Client: One arginine stands out at this site, reaching from a strand of the target to hydrogen-bond with the backbone of the binder's long loop. The target is Late endosomal/lysosomal adaptor and MAPK and MTOR activator 5, from Pseudoalteromonadaceae, or possibly one domain of it.

The target sequence is: MRIAHFNELTNVRSAAGSDADYDAISHQVARGVALLVESNGCYCVLRLDPDGLCVVCAAGKHLLKIAPCIVKLAVHHNAPSIIFHTRRPALARHLSAYNFKYEMTDKNGYLVFRMRSDDYGL

The starting design, an 85-residue minibinder, is: NNDDDDAAFSEKNPNVSYEFHRPAEPSGVSPEERLREILSLIDFVRELLLAKLEATKGSPEAKAEFAEFEKAAAALLERHRKAHQ

Here is the predicted structure of the unmutated complex.
């Protein structure tokens, strides 16, 4: 896992939603609020929120290869949880080696999944 | 059974969108807290690269990767500093 250059942010455009959402993500990465990382062709935007390590968006290949690095990062920071929002229930099944639990559906129809720190050591 | 979703995660598909989508930045996080969080992320990546340098006995490839990391980390810290002046 490496810190990607800001000019690589377009690699997550397809996962960023609307133009307004992409602009918000772009401003967060530019301000150092969120981090653009890359591993094995998978690009992720990560942000440490008060409730945990958030996967803001991700695109590319090999999510299962970057996922262990994201868990290790959460351990390293002592994040209380790891969080993602998705409209794809199959993503949670694809991540079935991890103990992500459905928490709620947000106002935009995204399923919210959270893995709490007690479950990082699987 | 959701075979179309499984195909979406295939190694042969070069442009998979994972549709992780939480773009809204939380309120109430101070600039000092953001700096601490960025430094934690940078420190994590540094530890990974130092382990690679040790494992490869300082190979040219691992040294180049560490040099690129140092540039990326310095650029990130500078952007954060300017944004919060």
């Amino acid at each position: 896992m490496r810190i990607a250059h800001f000019n690589e942010l377009t690699n997550v455009r397809s996962a960023a939603g609307s133009d307004a959402d992409y602009d918000a993500i772009s401003h967060q990465v530019a301000r150092g609020v969120a981090l653009l990382v890359e591993s094995n062709g998978c690009y992720c935007v990560l942000r440490l929120d008060p409730d945990g390590l958030c996967v803001v968006c991700a695109a590319g290949k090999h999510l299962l290869k970057i996922a262990p690095c994201i868990v290790k990062l959460a351990v390293h920071h002592n994040a209380p949880s790891i969080i993602f929002h998705t409209r794809r229930p199959a993503l949670a099944r694809h991540l079935s080696a991890y103990n992500f639990k459905y928490e709620m559906t947000d106002k935009n129809g995204y399923l919210v999944f959270r893995m709490r720190s007690d479950d990082y050591g699987l | 059974n959701n075979d179309d979703d499984d195909a979406a995660f295939s190694e042969k598909n070069p442009n998979v969108s994972y549709e992780f989508h939480r773009p809204a930045e939380p309120s109430g996080v101070s600039p000092e807290e953001r700096l601490r969080e960025i430094l934690s992320l940078i420190d994590f990546v540094r530890e990974l690269l130092l382990a690679k340098l040790e494992a490869t006995k300082g190979s040219p490839e691992a040294k180049a990767e560490f040099a690129e990391f140092e540039k990326a980390a310095a650029a990130l810290l500078e952007r954060h500093r300017k944004a919060h002046q």

How do they fit together?

Consultant: Every structure and binding outcome here comes from prediction, and none from measurement. That arginine is the target's Arg47. The binder's first helix lies against a target helix, its long loop runs along the target's strands, and its second and third helices cover a largely nonpolar surface. Each trial is compared with the parent sequence, meaning the best design so far.

Client: What does V45N do in the binder's second helix?

Consultant: It is expected to hurt. Val45 only grazes the target's Met1 and Ile3, yet with asparagine the binder has no reliable placement. A polar amide may disturb the helix or its packing, though such light contacts don't establish the cause.

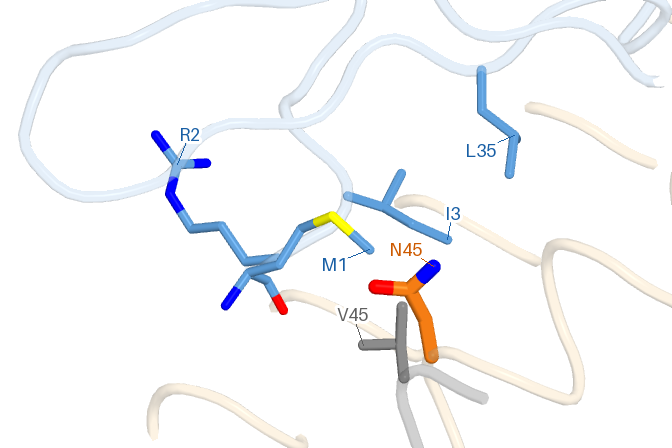
V45N is shown with the old side chain gray, the new one orange, and target residues Met1, Arg2, Ile3 and Leu35 blue. Here and below, any dashes link polar atoms that lie close in one sampled model; the text counts only contacts that most of the models share.

Client: And E19Y, in the long loop?

Consultant: That is predicted to be neutral. Glu19 forms a salt bridge with the target's Arg87 and rests against Arg88, whereas tyrosine lies against target Tyr110. Other contacts come and go, and the gains may simply offset the losses.

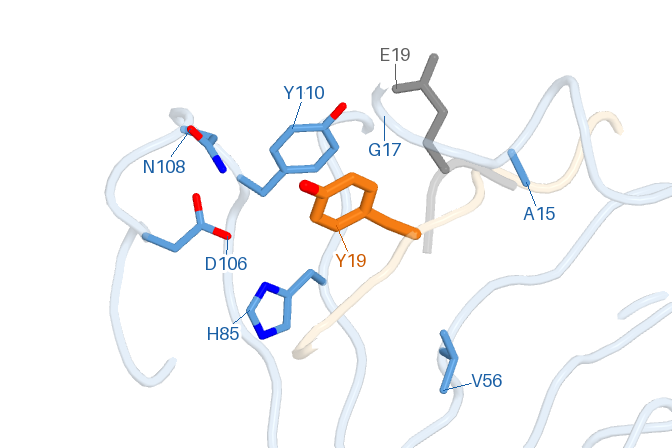
E19Y is shown with target residues including His85, Asn108 and Tyr110.

Client: How does R34E fare in the second helix?

Consultant: Predicted affinity decreases sharply. Arg34 touches the target's Val33 and hydrogen-bonds to the backbone of Leu48. It also sits near the target's positive Arg47, so a negative charge might look attractive, but glutamate leaves the complex uncertain. Arginine's reach and hydrogen-bond donors probably outweigh any repulsion.

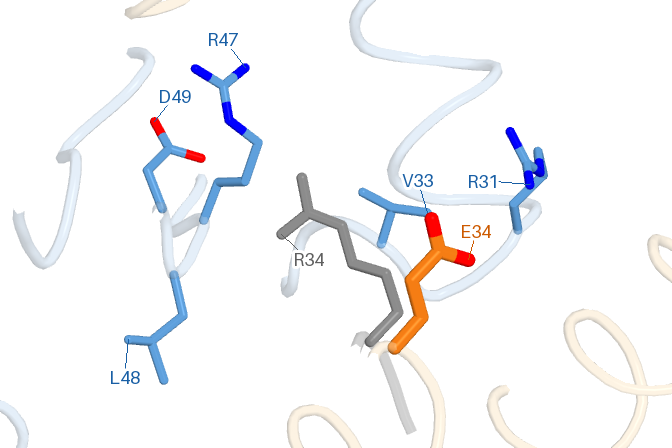
R34E is shown with target residues including Val33, Arg47, Leu48 and Asp49.

Client: What about F9T, in the first helix?

Consultant: Predicted affinity stays about level. Phe9 covers the target's Ala90, Leu91 and His94, while the smaller threonine reaches only His94. The binder's Asp5 also loses its salt bridge to target Arg88, suggesting that this helix has contacts to spare.

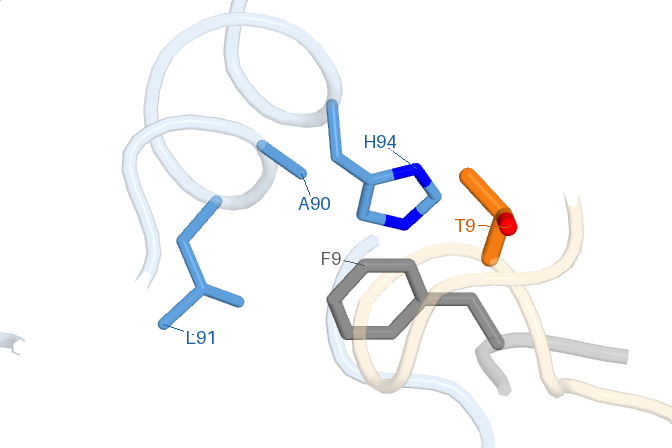
F9T is shown with target residues Ala90, Leu91 and His94.

Client: Back in the second helix, what happens with R34I?

Consultant: It is predicted to be deleterious, and no dependable bound arrangement emerges. Isoleucine's side chain cannot donate arginine's hydrogen bond to the backbone of target Leu48. Glutamate's cannot either, so that bond is a plausible factor in both results.

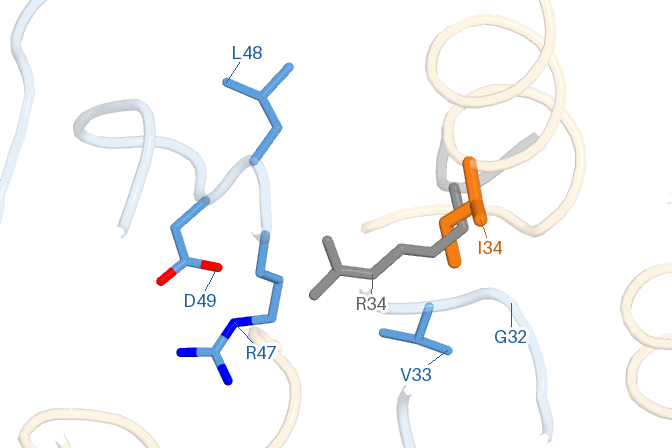
R34I is shown with target residues including Val33, Arg47 and Leu48.

Client: How about E11M, just after the first helix?

Consultant: It is expected to make little difference. Glu11 hydrogen-bonds to the target's His62, while methionine leans on neighboring Leu63. A polar contact is traded for a nonpolar one, with a few others lost elsewhere.

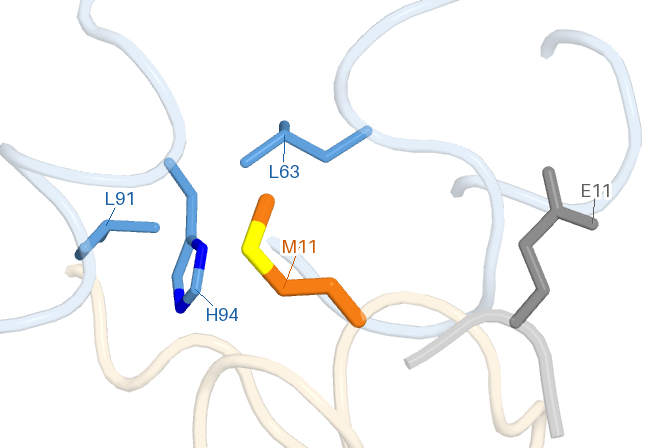
E11M is shown with the old binder laid onto the new pose, beside target residues Leu63, Leu91 and His94.

Client: What does shortening a loop acid with E19D do?

Consultant: Predicted affinity is essentially unchanged. Aspartate gives up the salt bridge to target Arg87 but hydrogen-bonds to that residue's backbone and to Thr86, while staying against Arg88. The new bonds may compensate for the lost charge pair.

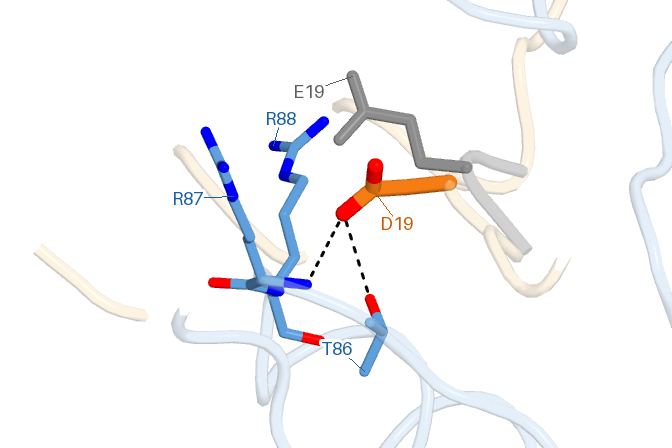
E19D is shown with target residues Thr86, Arg87 and Arg88.

Client: And A8Q, in the first helix?

Consultant: The edit is predicted to be neutral. Ala8 scarcely reaches the target's Arg88, and the longer glutamine lies against it and forms a hydrogen bond. However, the binder's Asp5 loses its salt bridge to the same arginine, so one partner seems to replace another.

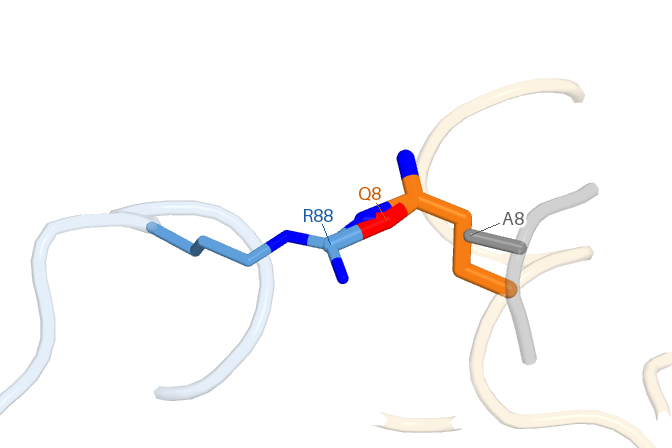
A8Q is shown with target residue Arg88.

Client: What follows from reversing a loop charge with E25K?

Consultant: Predicted affinity decreases. Glu25 sits against the target's Gln28 and Val33 and forms a salt bridge with Arg31. With lysine, the binder's position becomes uncertain, plausibly because attraction to that arginine turns into repulsion.

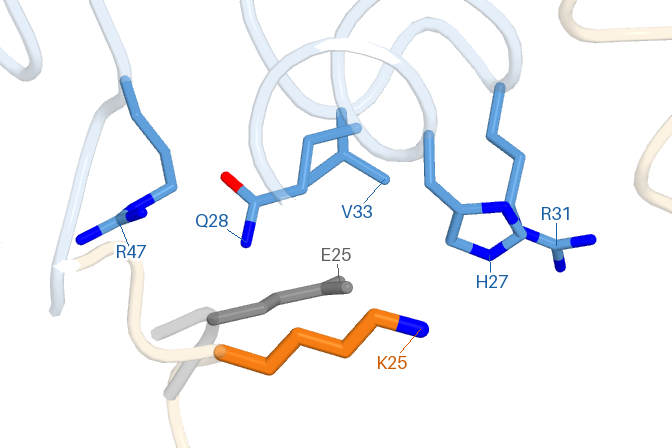
E25K is shown with target residues including Gln28, Arg31 and Val33.

Client: Nearby in the loop, how does P23Q do?

Consultant: It is expected neither to help nor to hurt. Pro23 rests on the target's Asp21 and Ile25, with backbone hydrogen bonds to Gln28 and Arg47. Glutamine keeps the Gln28 bond and makes one to Asp21, so the proline ring appears dispensable.

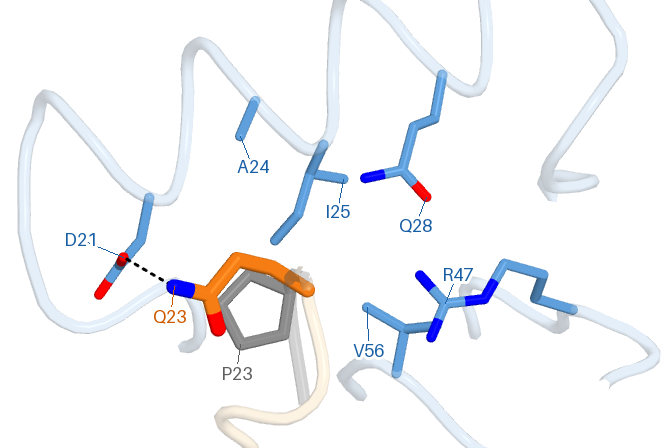
P23Q is shown with target residues including Asp21, Ile25, Gln28 and Arg47.

Client: What about H80F, in the third helix?

Consultant: Predicted affinity increases, and H80F enters the parent sequence. Both histidine and phenylalanine only brush the target's Arg31 and Gly32, so the contacts don't explain the gain. Better packing within the binder is one possibility.

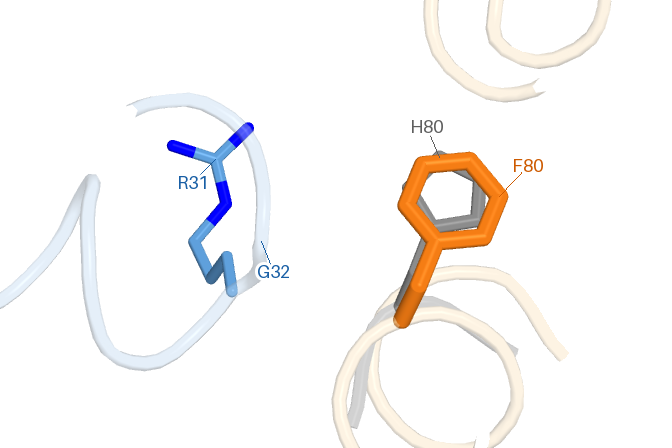
H80F is shown with target residues Arg31 and Gly32.

Client: And R79K, right beside it?

Consultant: That is expected to hurt badly, so Arg79 stays. Arginine lies against the target's Ala30 and hydrogen-bonds to its backbone, while lysine merely skims Ala30 and Phe6. Since the charge is preserved, the reach and bonding geometry of arginine's guanidinium group probably matter here.

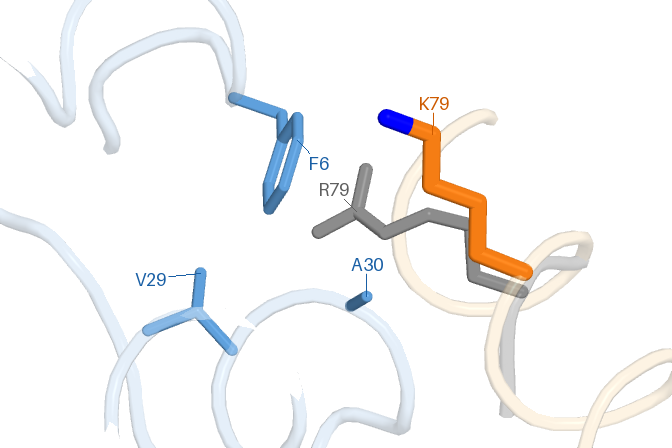
R79K is shown with target residues Phe6, Val29 and Ala30.

Client: How does L41M fare in the second helix?

Consultant: It is predicted to be beneficial, and joins H80F in the parent sequence. Just before this edit, Leu41 contacts the target's Leu35 and Leu73. Methionine keeps both and also reaches Leu48. Its longer, flexible side chain seems to fit this leucine-rich patch better while remaining nonpolar.

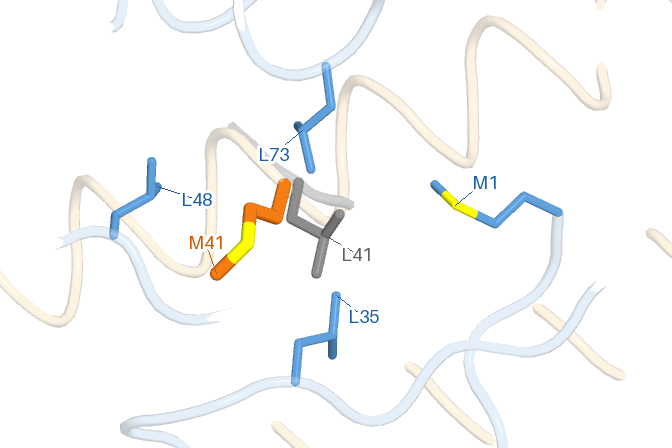
L41M is shown with target residues Met1, Leu35, Leu48 and Leu73.

Client: What does E19D do in this parent sequence?

Consultant: Predicted affinity again holds steady. Here Glu19 already has a backbone hydrogen bond to target Thr86 and touches Arg88. Aspartate retains these and adds a bond to the Arg87 backbone, while the binder's His21 loses its backbone pairing with target Val56.

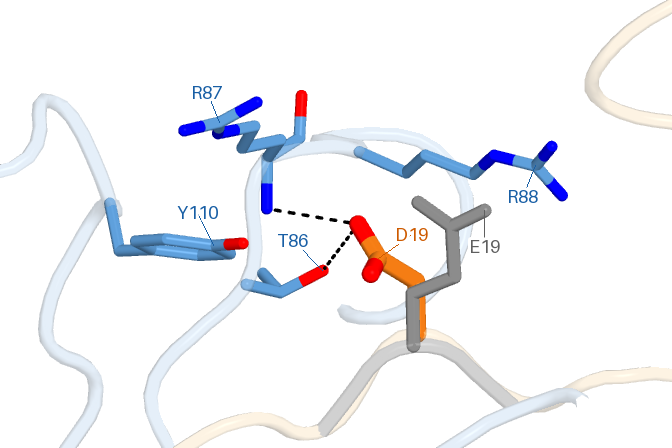
E19D is shown with target residues Thr86, Arg87, Arg88 and Tyr110.

Client: What about E37F, in the second helix?

Consultant: It is expected to help, and is carried forward with H80F and L41M. Glu37 touches only the target's Leu48, whereas phenylalanine also meets Leu35, Leu53, Leu73 and His77. An aromatic ring probably suits this mostly hydrophobic pocket better than a carboxylate, which is costly to remove from water.

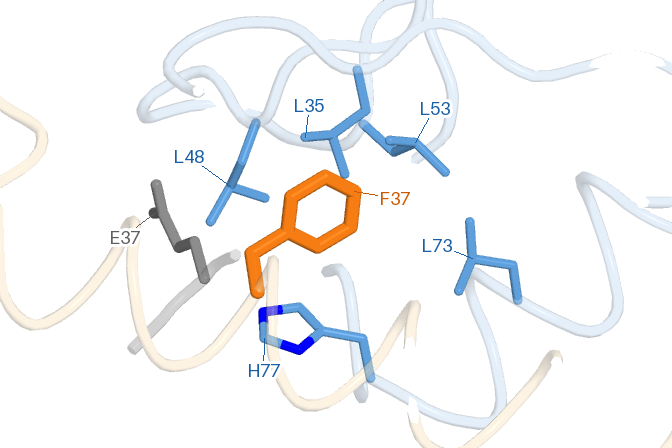
E37F is shown with target residues Leu35, Leu48, Leu53, Leu73 and His77.

Client: And the same substitution in the loop, E19F?

Consultant: It is predicted to be neutral. Glu19 now rests against the target's Ala15, while phenylalanine bonds to Thr86 through its backbone, and its ring finds no steady partner. The binder's His21 gains a hydrogen bond to target Tyr110, but binder Tyr18 loses its backbone pairing with target Ala58.

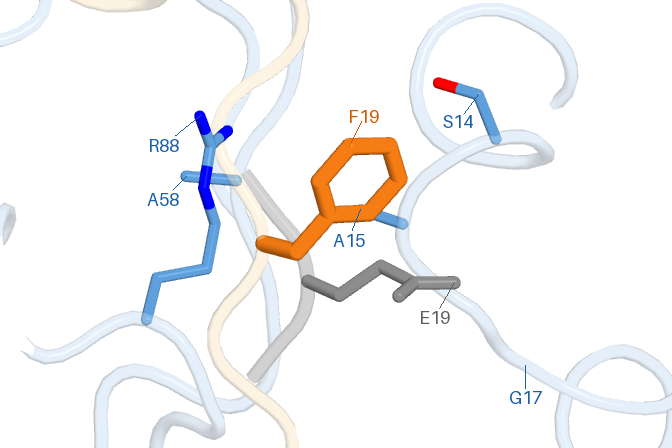
E19F is shown with target residues including Ala15, Ala58 and Arg88.

Client: How does K71V do in the third helix?

Consultant: Predicted affinity hardly moves. Lys71 only grazes the target's His5, and valine makes no lasting contact with the target. Some contacts appear elsewhere, but the position itself looks peripheral.

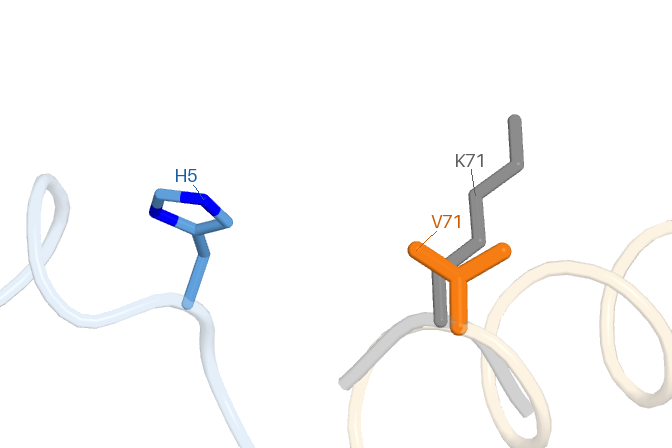
K71V is shown with target residue His5.

Client: What happens with H21L, in the loop?

Consultant: No real change in affinity is expected. His21 hydrogen-bonds to the target's Asp21, pairs backbones with His85 and lies against Tyr110. Leucine retains only the Tyr110 contact, and the contacts leave it unclear why those losses cost so little.

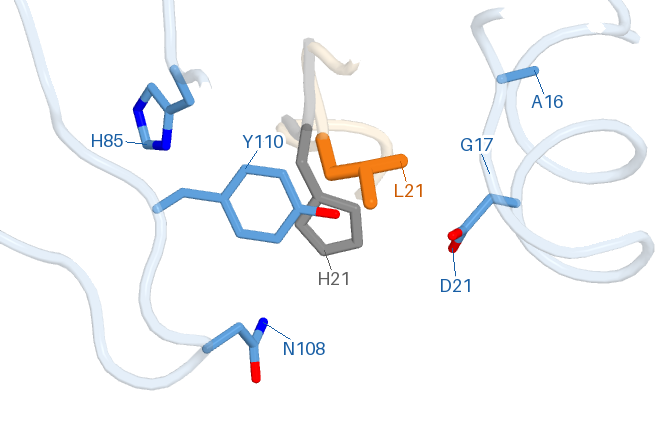
H21L is shown with target residues including Asp21, His85 and Tyr110.

Client: And I42Y, in the second helix?

Consultant: That edit is predicted to be neutral. Isoleucine and tyrosine alike make only glancing contact with the target's Ile3, so the extra bulk seems to add nothing to the interface.

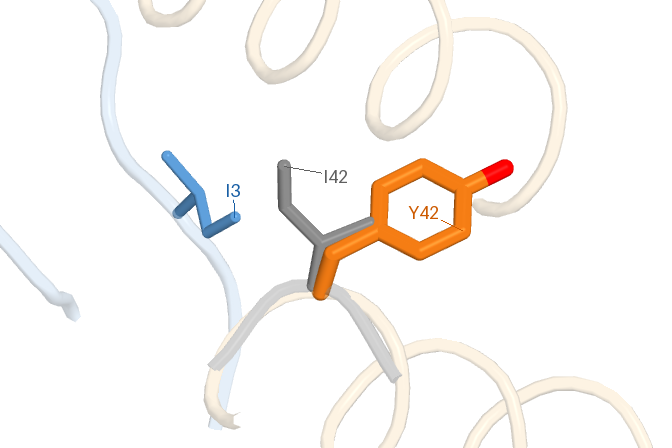
I42Y is shown with target residue Ile3.

Client: Which design comes out best overall?

Consultant: The one carrying E37F/L41M/H80F. Its predicted affinity is far higher than that of the starting design, and its interface is modelled with confidence.

Its sequence is: NNDDDDAAFSEKNPNVSYEFHRPAEPSGVSPEERLRFILSMIDFVRELLLAKLEATKGSPEAKAEFAEFEKAAAALLERFRKAHQ

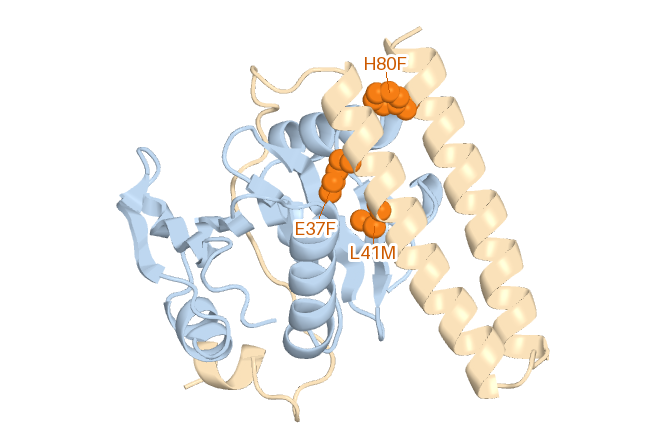
The whole final complex is shown with the target pale blue, the binder pale orange, and the side chains that differ from the start as orange spheres.

Client: So what does this target want from a binder?

Consultant: The predictions favor sizeable nonpolar side chains on the second helix, facing the target's Leu35, Leu48 and Leu73. Phenylalanine suits binder position 37 and methionine suits position 41, where in the final model it also reaches the target's Met1, Ile3 and Val37. Phenylalanine is favored at binder position 80 too, resting on target Gly32 in that model, though the reason is less clear.

They also favor keeping particular charged residues on the binder: Arg34 and Arg79 to hydrogen-bond with the target's backbone, and Glu25 to pair with its Arg31. The edits to avoid are R34E, R34I, E25K and even the conservative R79K, along with V45N, where the nonpolar valine is preferred despite its faint contact.

Elsewhere, the binder's Val16 and Tyr18 pair with the target's backbone, its Phe20 and Phe44 supply aromatic packing, and its Arg22 forms salt bridges with target Asp49 and Asp51, but no trial tests these. Binder positions 8, 9, 11, 19, 21, 23, 42 and 71 accept the edits tried without a clear gain. Above all, the predictions favor filling the target's leucine-rich patch while preserving the polar anchors around it.